# Substitutions in a minibinder against an immunity protein 43 domain

The target was a bacterial immunity protein 43 domain-containing protein.

Target sequence: MMKKIYLLRSTSRNTCSFIQNYPEGERSIIGRCMLLNWKPFCGNYQTIMLELRRNDVGKKNYQFDFSSALTPFFVISESTLDKLGDILKPRGQILPVITESKRKIFFGYYPTNPISGCFDMDKSIYRVVERGLIVEKPVLINSKITDEYLFSIEEDISRVFVTEKFKERVEDAGLLGFDFSVEIPVD

Starting binder sequence: NEEEKIIKIIREVKKKKEDDEEIALTAFDKVIKYFERYGLFNEEFQENNNSLLLEIFELIKKIKKE

Folding the sequences together gives this model.
């Protein structure tokens, strides 16, 4: 039976996303995480400041529980952490963030548990460079994706994958802002 | 074109820094801020952004070889 694997992403419809608010000379969290390559922050993380990007109708609100705009650094609501903490906490770091919200609490989430051996080198589209692979189109090996919820791969720092079990947990919890429309090829 | 803009950014950063990681991260930050500021931060950007830092490292190598 072929597993259904989705890209972990937030929806762009009727929801805002978080972008980083930082002065010139400070680092993008995206670049820092990419350079770490799924390795955890070890005492050198400092709380980052986030601001909303307007949604597709030009409005700002906090009526969402998940933002992937800063992938591989994700932003999750307190509700997401409460409902999915048993999945998220063993697989990454929960990191403090500051938002402009007066009522709603958010956290950063950075996965740190990549798996190896499931990237299909024969069917994926990628380019080899000095520091790794530039992956255009990942294809995953079905038999190497066992009983999982959420995982990343060593070959691709910019993508996190989720299973049907993860999707079910999100939907059962009523969390807003997740998008499961991008399916990853599995063979 | 976008590659020419990135190369120009790298050359400017390289005037002030010599460490490849510092050059790459500084250039990356400038590119990301451009995309965020001008509303180019969308689904297509997220899907194609996965390799930008690696591409910047490759461009740095090419520039230093000149």
């Amino acid at each position: 039976m072929m597993k259904k694997i989705y890209l972990l992403r937030s929806t762009s419809r009727n929801t805002c996303s978080f972008i980083q608010n930082y002065p010139e000379g400070e680092r993008s969290i995206i670049g820092r995480c990419m350079l770490l390559n799924w390795k955890p922050f070890c005492g050198n993380y400092q709380t980052i400041m986030l601001e909303l990007r307007r949604n597709d109708v030009g409005k700002k609100n906090y009526q969402f529980d998940f933002s992937s705009a800063l992938t591989p650094f994700f932003v999750i609501s307190e509700s997401t952490l409460d409902k999915l903490g048993d999945i998220l906490k063993p697989r990454g770091q929960i990191l403090p963030v500051i938002t402009e919200s007066k009522r709603k609490i958010f956290f950063g989430y950075y996965p740190t548990n990549p798996i190896s051996g499931c990237f299909d080198m024969d069917k994926s589209i990628y380019r080899v460079v000095e520091r790794g692979l530039i992956v255009e189109k990942p294809v995953l090996i079905n038999s190497k994706i066992t009983d999982e919820y959420l995982f990343s791969i060593e070959e691709d720092i910019s993508r996190v994958f989720v299973t049907e079990k993860f999707k079910e947990r999100v939907e059962d919890a009523g969390l807003l802002g997740f998008d499961f429309s991008v399916e990853i090829p599995v063979d | 074109n976008e590659e020419e803009k990135i190369i120009k950014i790298i050359r400017e950063v390289k005037k002030k820094k010599e460490d490849d990681e510092e050059i790459a991260l500084t250039a990356f930050d400038k590119v990301i801020k451009y995309f965020e500021r001008y509303g180019l931060f969308n689904e297509e950007f997220q899907e194609n952004n996965n390799s930008l830092l690696l591409e910047i490292f490759e461009l740095i190598k090419k520039i230093k070889k000149e």

Every structure and binding outcome here came from prediction, and none was measured.

1. Changing glutamate 58 to phenylalanine, in binder helix 3, was strongly disfavored by the calculation relative to the starting design, the first template. Glu58 had rested on target Val129 and hydrogen-bonded to the backbone of Glu130, despite their like charges. The ring could not supply that bond, but with no reliable model of the complex, the cause stayed uncertain.

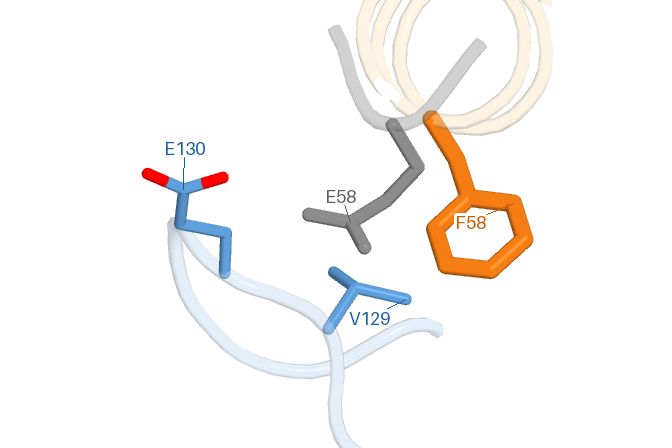
Glutamate 58 to phenylalanine near target Val129 and Glu130, with the old side chain gray, the new one orange and target residues blue. Throughout, dashed lines are the polar contacts of just the one model drawn; some don't hold up in repeat predictions, and the text doesn't count them.

2. Aspartate 29 to tyrosine with lysine 33 to leucine, both in helix 2, was expected to hurt badly. Asp29 had made a salt bridge with target Arg27 and a hydrogen bond to the Ser28 backbone. Lys33 had lain against target Tyr22 and bonded to the Pro23 backbone. Removing both charges may have unmoored this helix, and no dependable placement emerged.

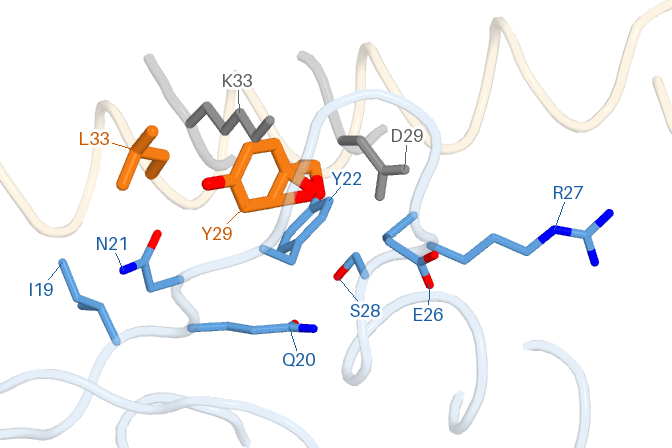
Aspartate 29 to tyrosine and lysine 33 to leucine near target Tyr22, Arg27 and Ser28.

3. The calculation heavily disfavored aspartate 29 to tyrosine combined with asparagine 50 to tryptophan, in helix 3. Tyr29 reached target Gly31 and Leu35 but gave up the aspartate's polar bonds. Trp50 added packing on target Met34 while losing its backbone bond to Ser158. The binder shifted and shed other salt bridges, suggesting that added bulk was a poor trade.

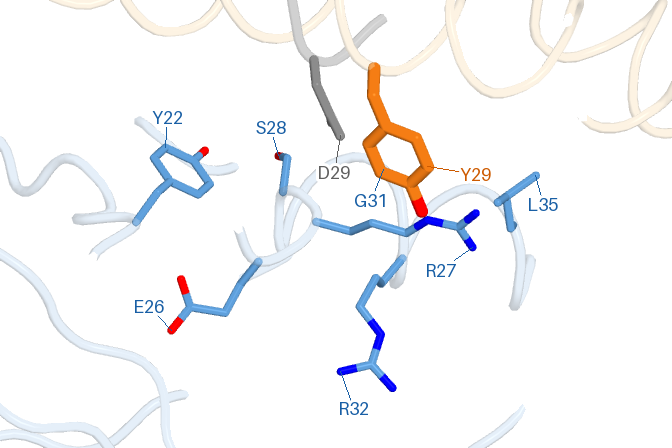
Aspartate 29 to tyrosine near target Arg27, Ser28, Gly31 and Leu35.

4. Lysine 33 to histidine, paired with leucine 40 to alanine in a binder loop, was expected to hurt greatly. The complex could not be modelled convincingly. Histidine may have been too short to replace lysine at target Tyr22 and Pro23. Leu40 had no consistent target contact, though it could have supported the binder's fold.

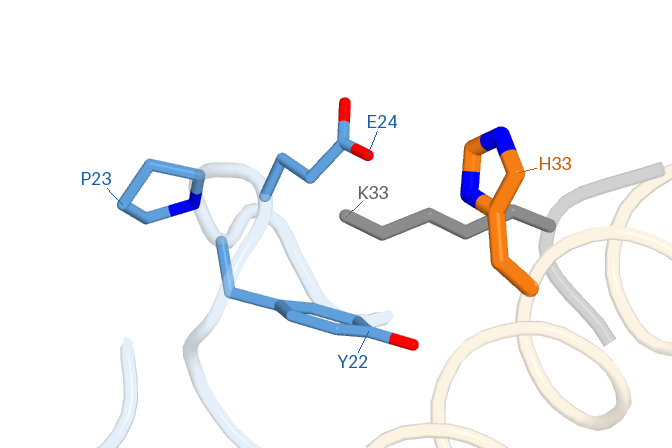
Lysine 33 to histidine near target Tyr22, Pro23 and Glu24.

5. Phenylalanine 57 to methionine and glutamate 58 to methionine, neighbors in helix 3, were sharply disfavored together. Phe57 had packed against target Leu35 and Arg131, and Glu58 against Val129. Flexible methionines offered neither a flat ring nor a carboxylate, but without a trustworthy pose neither could be singled out.

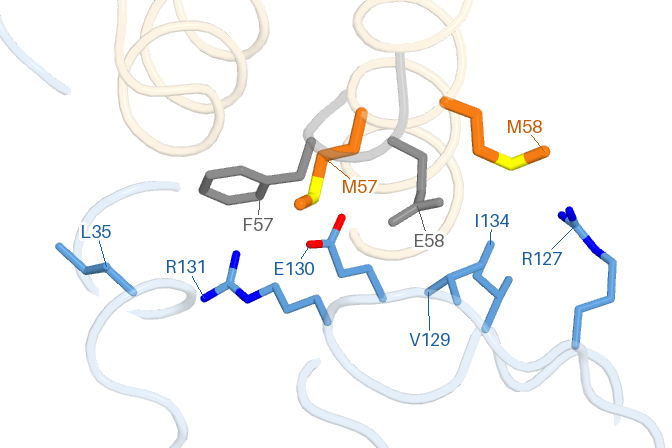
Phenylalanine 57 and glutamate 58, each to methionine, near target Leu35, Val129 and Arg131.

6. Leucine 54 to valine, in helix 3, was expected to hurt. Leucine had touched both Arg131 and Ile134 of the target, whereas valine reached only Ile134. Binder Glu21 also lost its salt bridge to Arg131. This lone substitution suggested that the site needed leucine's length as well as its hydrophobicity.

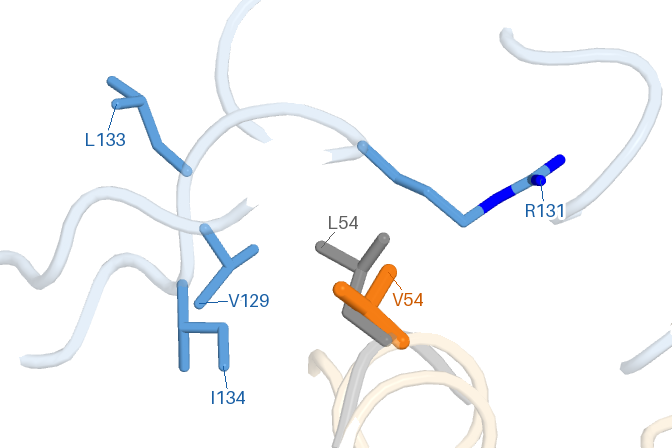
Leucine 54 to valine near target Arg131 and Ile134.

7. The calculation disfavored glutamate 43 to leucine with glutamate 47 to aspartate, both in helix 3. Glu43 had contacted target Arg9 and Ser12, and Glu47 had formed a salt bridge with Arg9. In a shifted pose, Leu43 met target Val182 and Asp47 paired with Arg159. Letting go of Arg9 probably outweighed these replacements.

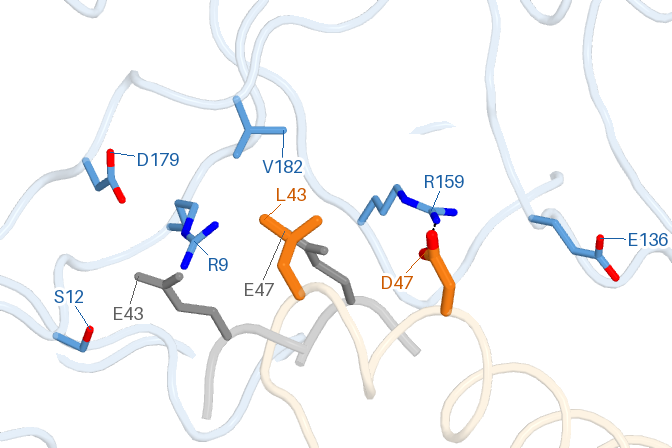
Glutamate 43 to leucine and glutamate 47 to aspartate near target Arg9, Arg159 and Val182.

8. Glutamate 43 to glutamine with asparagine 50 to tyrosine was favored by the calculation. Gln43 stayed on target Arg9 and hydrogen-bonded to the Ser10 backbone in place of Ser12. Tyr50 spread over target Met34, Asp156 and Ile157 while keeping the backbone bond to Ser158 that the tryptophan mutant had lost. Adding packing while retaining polar anchors plausibly helped, though the credit could not be divided. This mutant became the template.

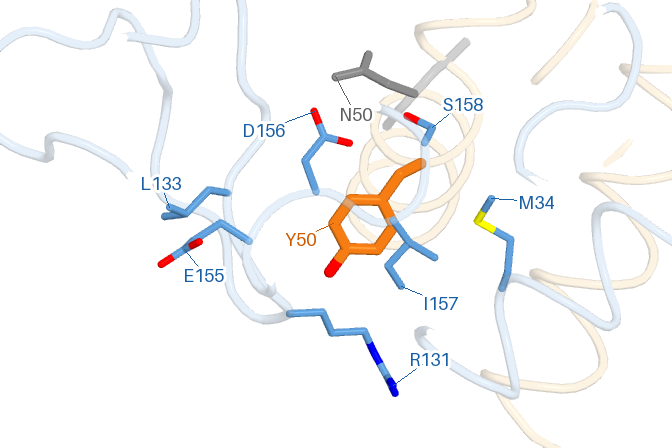
Asparagine 50 to tyrosine near target Met34, Asp156, Ile157 and Ser158.

9. Glutamate 22 to lysine in helix 2, with lysine 61 to arginine in helix 3, was expected to hurt considerably. Arg61 preserved the salt bridge to target Glu130 and added packing there. Lys22, however, hardly grazed target Arg27, the glutamate's former salt-bridge partner. Facing an arginine with a positive charge seemed the likelier culprit.

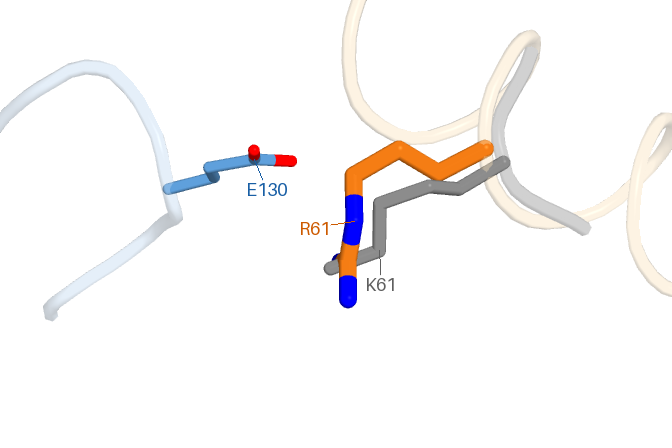
Lysine 61 to arginine beside target Glu130.

10. On its own, phenylalanine 57 to glutamate was strongly disfavored. The ring had lain against target Arg131. Although a glutamate might in principle pair with that arginine, no credible complex formed, suggesting that opposite charge could not replace aromatic packing.

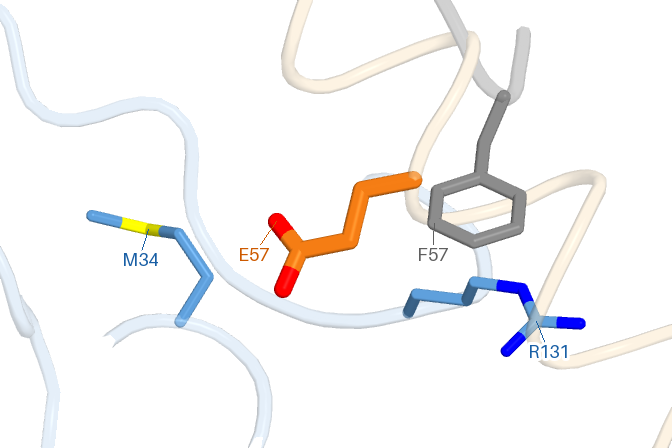
Phenylalanine 57 to glutamate near target Met34 and Arg131.

11. Glutamate 47 to isoleucine with glutamate 58 to glutamine was expected to hurt severely. Glu47 had engaged target Leu7, Arg9 and Ser158, while Ile47 held no lasting contact. Gln58 remained on target Val129 and removed the like-charge pairing with Glu130. Any relief from that was apparently too little to offset the lost Arg9 salt bridge.

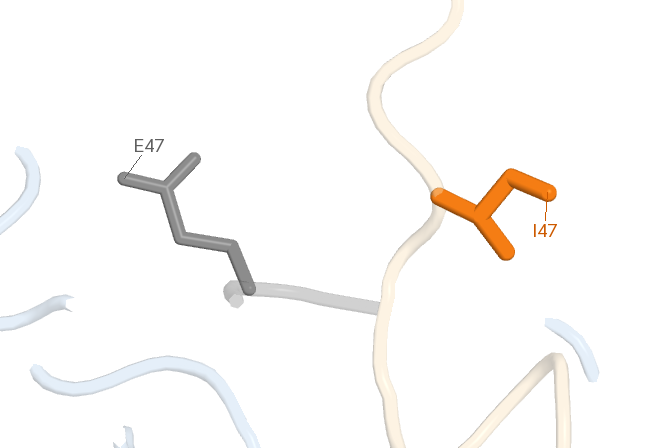
Glutamate 47 to isoleucine, with no target residue close enough to be drawn.

12. The calculation favored asparagine 49 to histidine, in helix 3. Histidine kept the asparagine's packing on target Ile30 and its hydrogen bond to the Thr71 backbone, and also reached Leu70. A polar ring seemed to suit a site offering both hydrophobic surface and a backbone partner. The substitution was carried into the template.

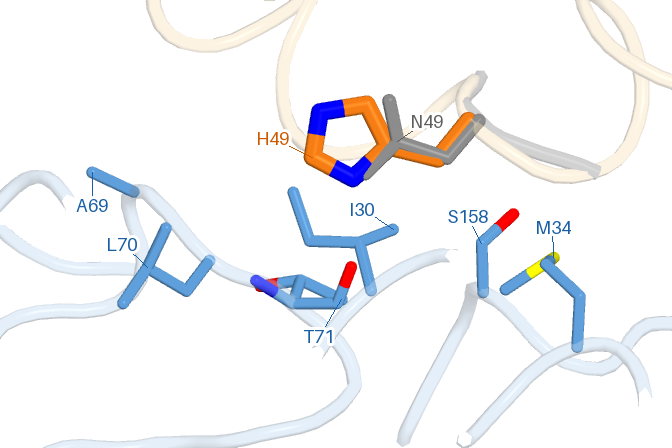
Asparagine 49 to histidine near target Ile30, Leu70 and Thr71.

13. Glutamate 47 to aspartate, this time alone, was expected to hurt. The salt bridge to target Arg9 survived, but packing on Leu7 and Arg9 and the backbone bond to Ser158 disappeared. Since the charge was unchanged, glutamate's extra methylene probably mattered.

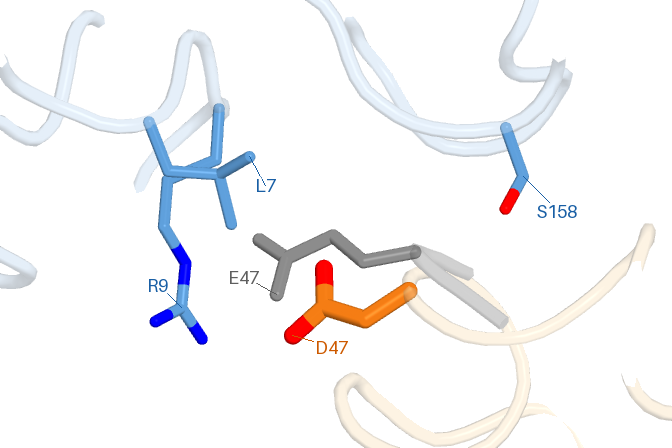
Glutamate 47 to aspartate near target Leu7, Arg9 and Ser158.

14. Leucine 25 to tyrosine in helix 2, with phenylalanine 57 to tyrosine, was heavily disfavored. Tyr25 retained leucine's contacts with target Arg27 and Leu35, but Tyr57 left Arg131 for Met34 and Leu35. Both gained hydrogen bonds, yet the binder moved and its Asp29 lost hold of target Ser28. The larger side chains may not have fitted the earlier arrangement.

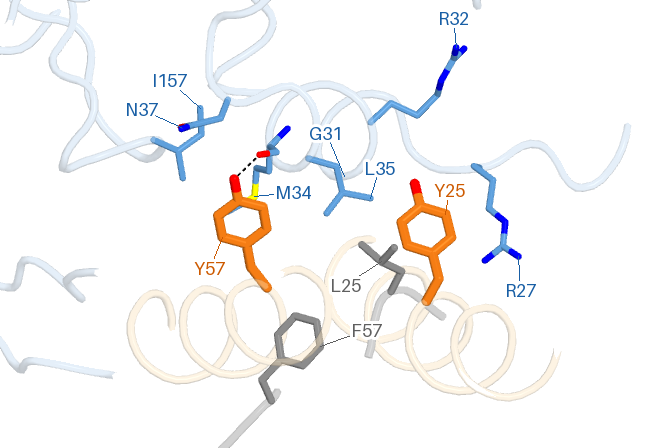
Leucine 25 and phenylalanine 57, each to tyrosine, near target Arg27, Met34 and Leu35.

15. Asparagine 48 to leucine in helix 3, with glutamate 58 to lysine, was expected to hurt a great deal. Asn48 had hydrogen-bonded to target Arg159, which a leucine side chain cannot do. Lys58 left target Val129 and formed no salt bridge with Glu130, despite their opposite charges. Neither new residue kept a stable contact.

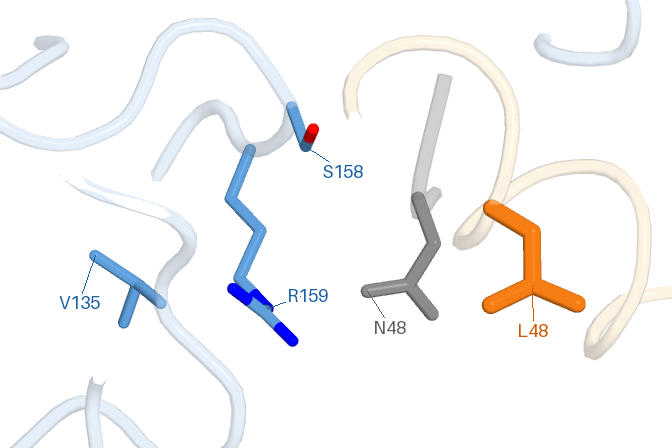
Asparagine 48 to leucine near target Val135, Ser158 and Arg159.

16. The calculation strongly disfavored lysine 33 to methionine with glutamine 46 to methionine, in helix 3. Lys33 had rested on target Tyr22 and Gln46 on Ala69. Methionine could in principle pack similarly, so those contacts did not explain why no reliable pose was found.

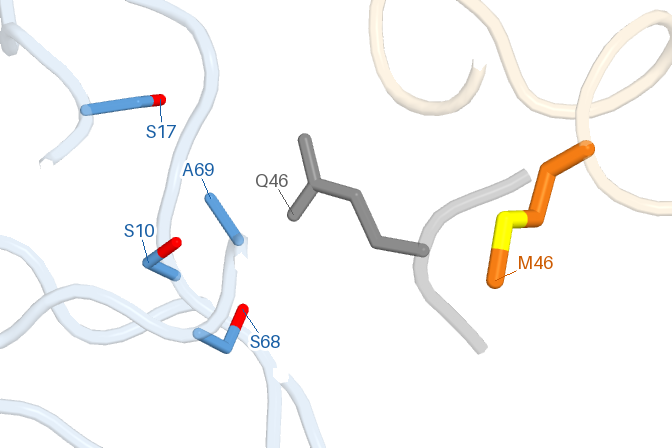
Glutamine 46 to methionine near target Ser68 and Ala69.

17. Glutamate 58 to phenylalanine, now on the current template, was expected to hurt badly. Where glutamate had packed only on target Val129, the ring also covered Arg131 through Ile134. However, the binder shifted, and its Leu25 and Phe28 lost packing on target Arg27, Leu35 and Ile30. The local gain apparently came at the expense of helix 2.

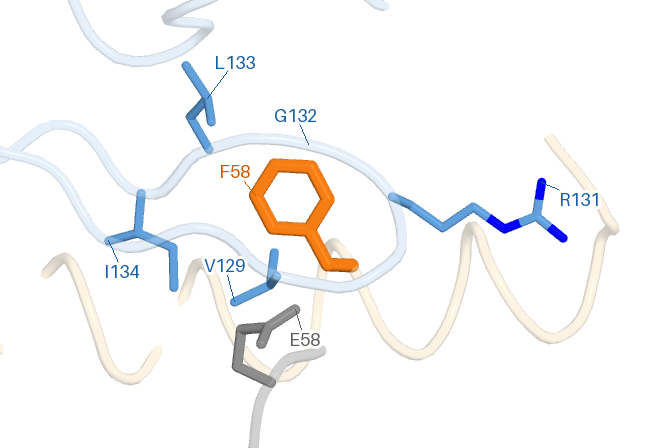
Glutamate 58 to phenylalanine near target Val129 and Arg131 through Ile134.

The best design was mutant 12, carrying glutamate 43 to glutamine, asparagine 49 to histidine and asparagine 50 to tyrosine. The calculation strongly favored it over the start and modelled its interface with confidence.

Final binder sequence: NEEEKIIKIIREVKKKKEDDEEIALTAFDKVIKYFERYGLFNQEFQENHYSLLLEIFELIKKIKKE

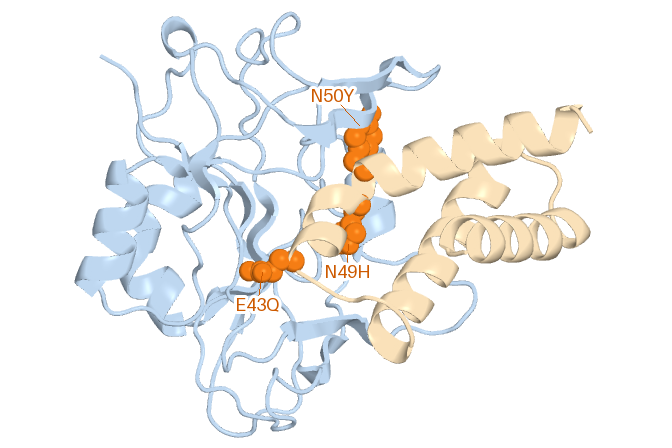
The final complex, with the target pale blue, the binder pale orange and the substituted side chains as orange spheres.

For this target, the predictions favored a binder helix 3 that combined packing with hydrogen bonds: His49 at target Ile30, Leu70 and Thr71, and Tyr50 at Met34 and Asp156 to Ser158, the latter introduced alongside Gln43 at Arg9. They also favored a full-length glutamate at 47 for target Arg9, leucine at 54 for the stretch from Val129 to Ile134, and phenylalanine at 57 for Arg131. Glu58 outranked every replacement, despite its like-charged neighbor.

On binder helix 2, the preferred design kept Glu22 paired with target Arg27, Leu25 and Phe28 against the helix bearing Ile30 to Leu35, Asp29 bonded to Ser28, and Lys33 on Tyr22. That evidence was weaker, because these positions were changed only in pairs or not at all. The predictions argued against shortening side chains at 47 and 54, trading polar anchors for hydrophobic groups, and adding bulk that gained local contacts while displacing the rest of the binder.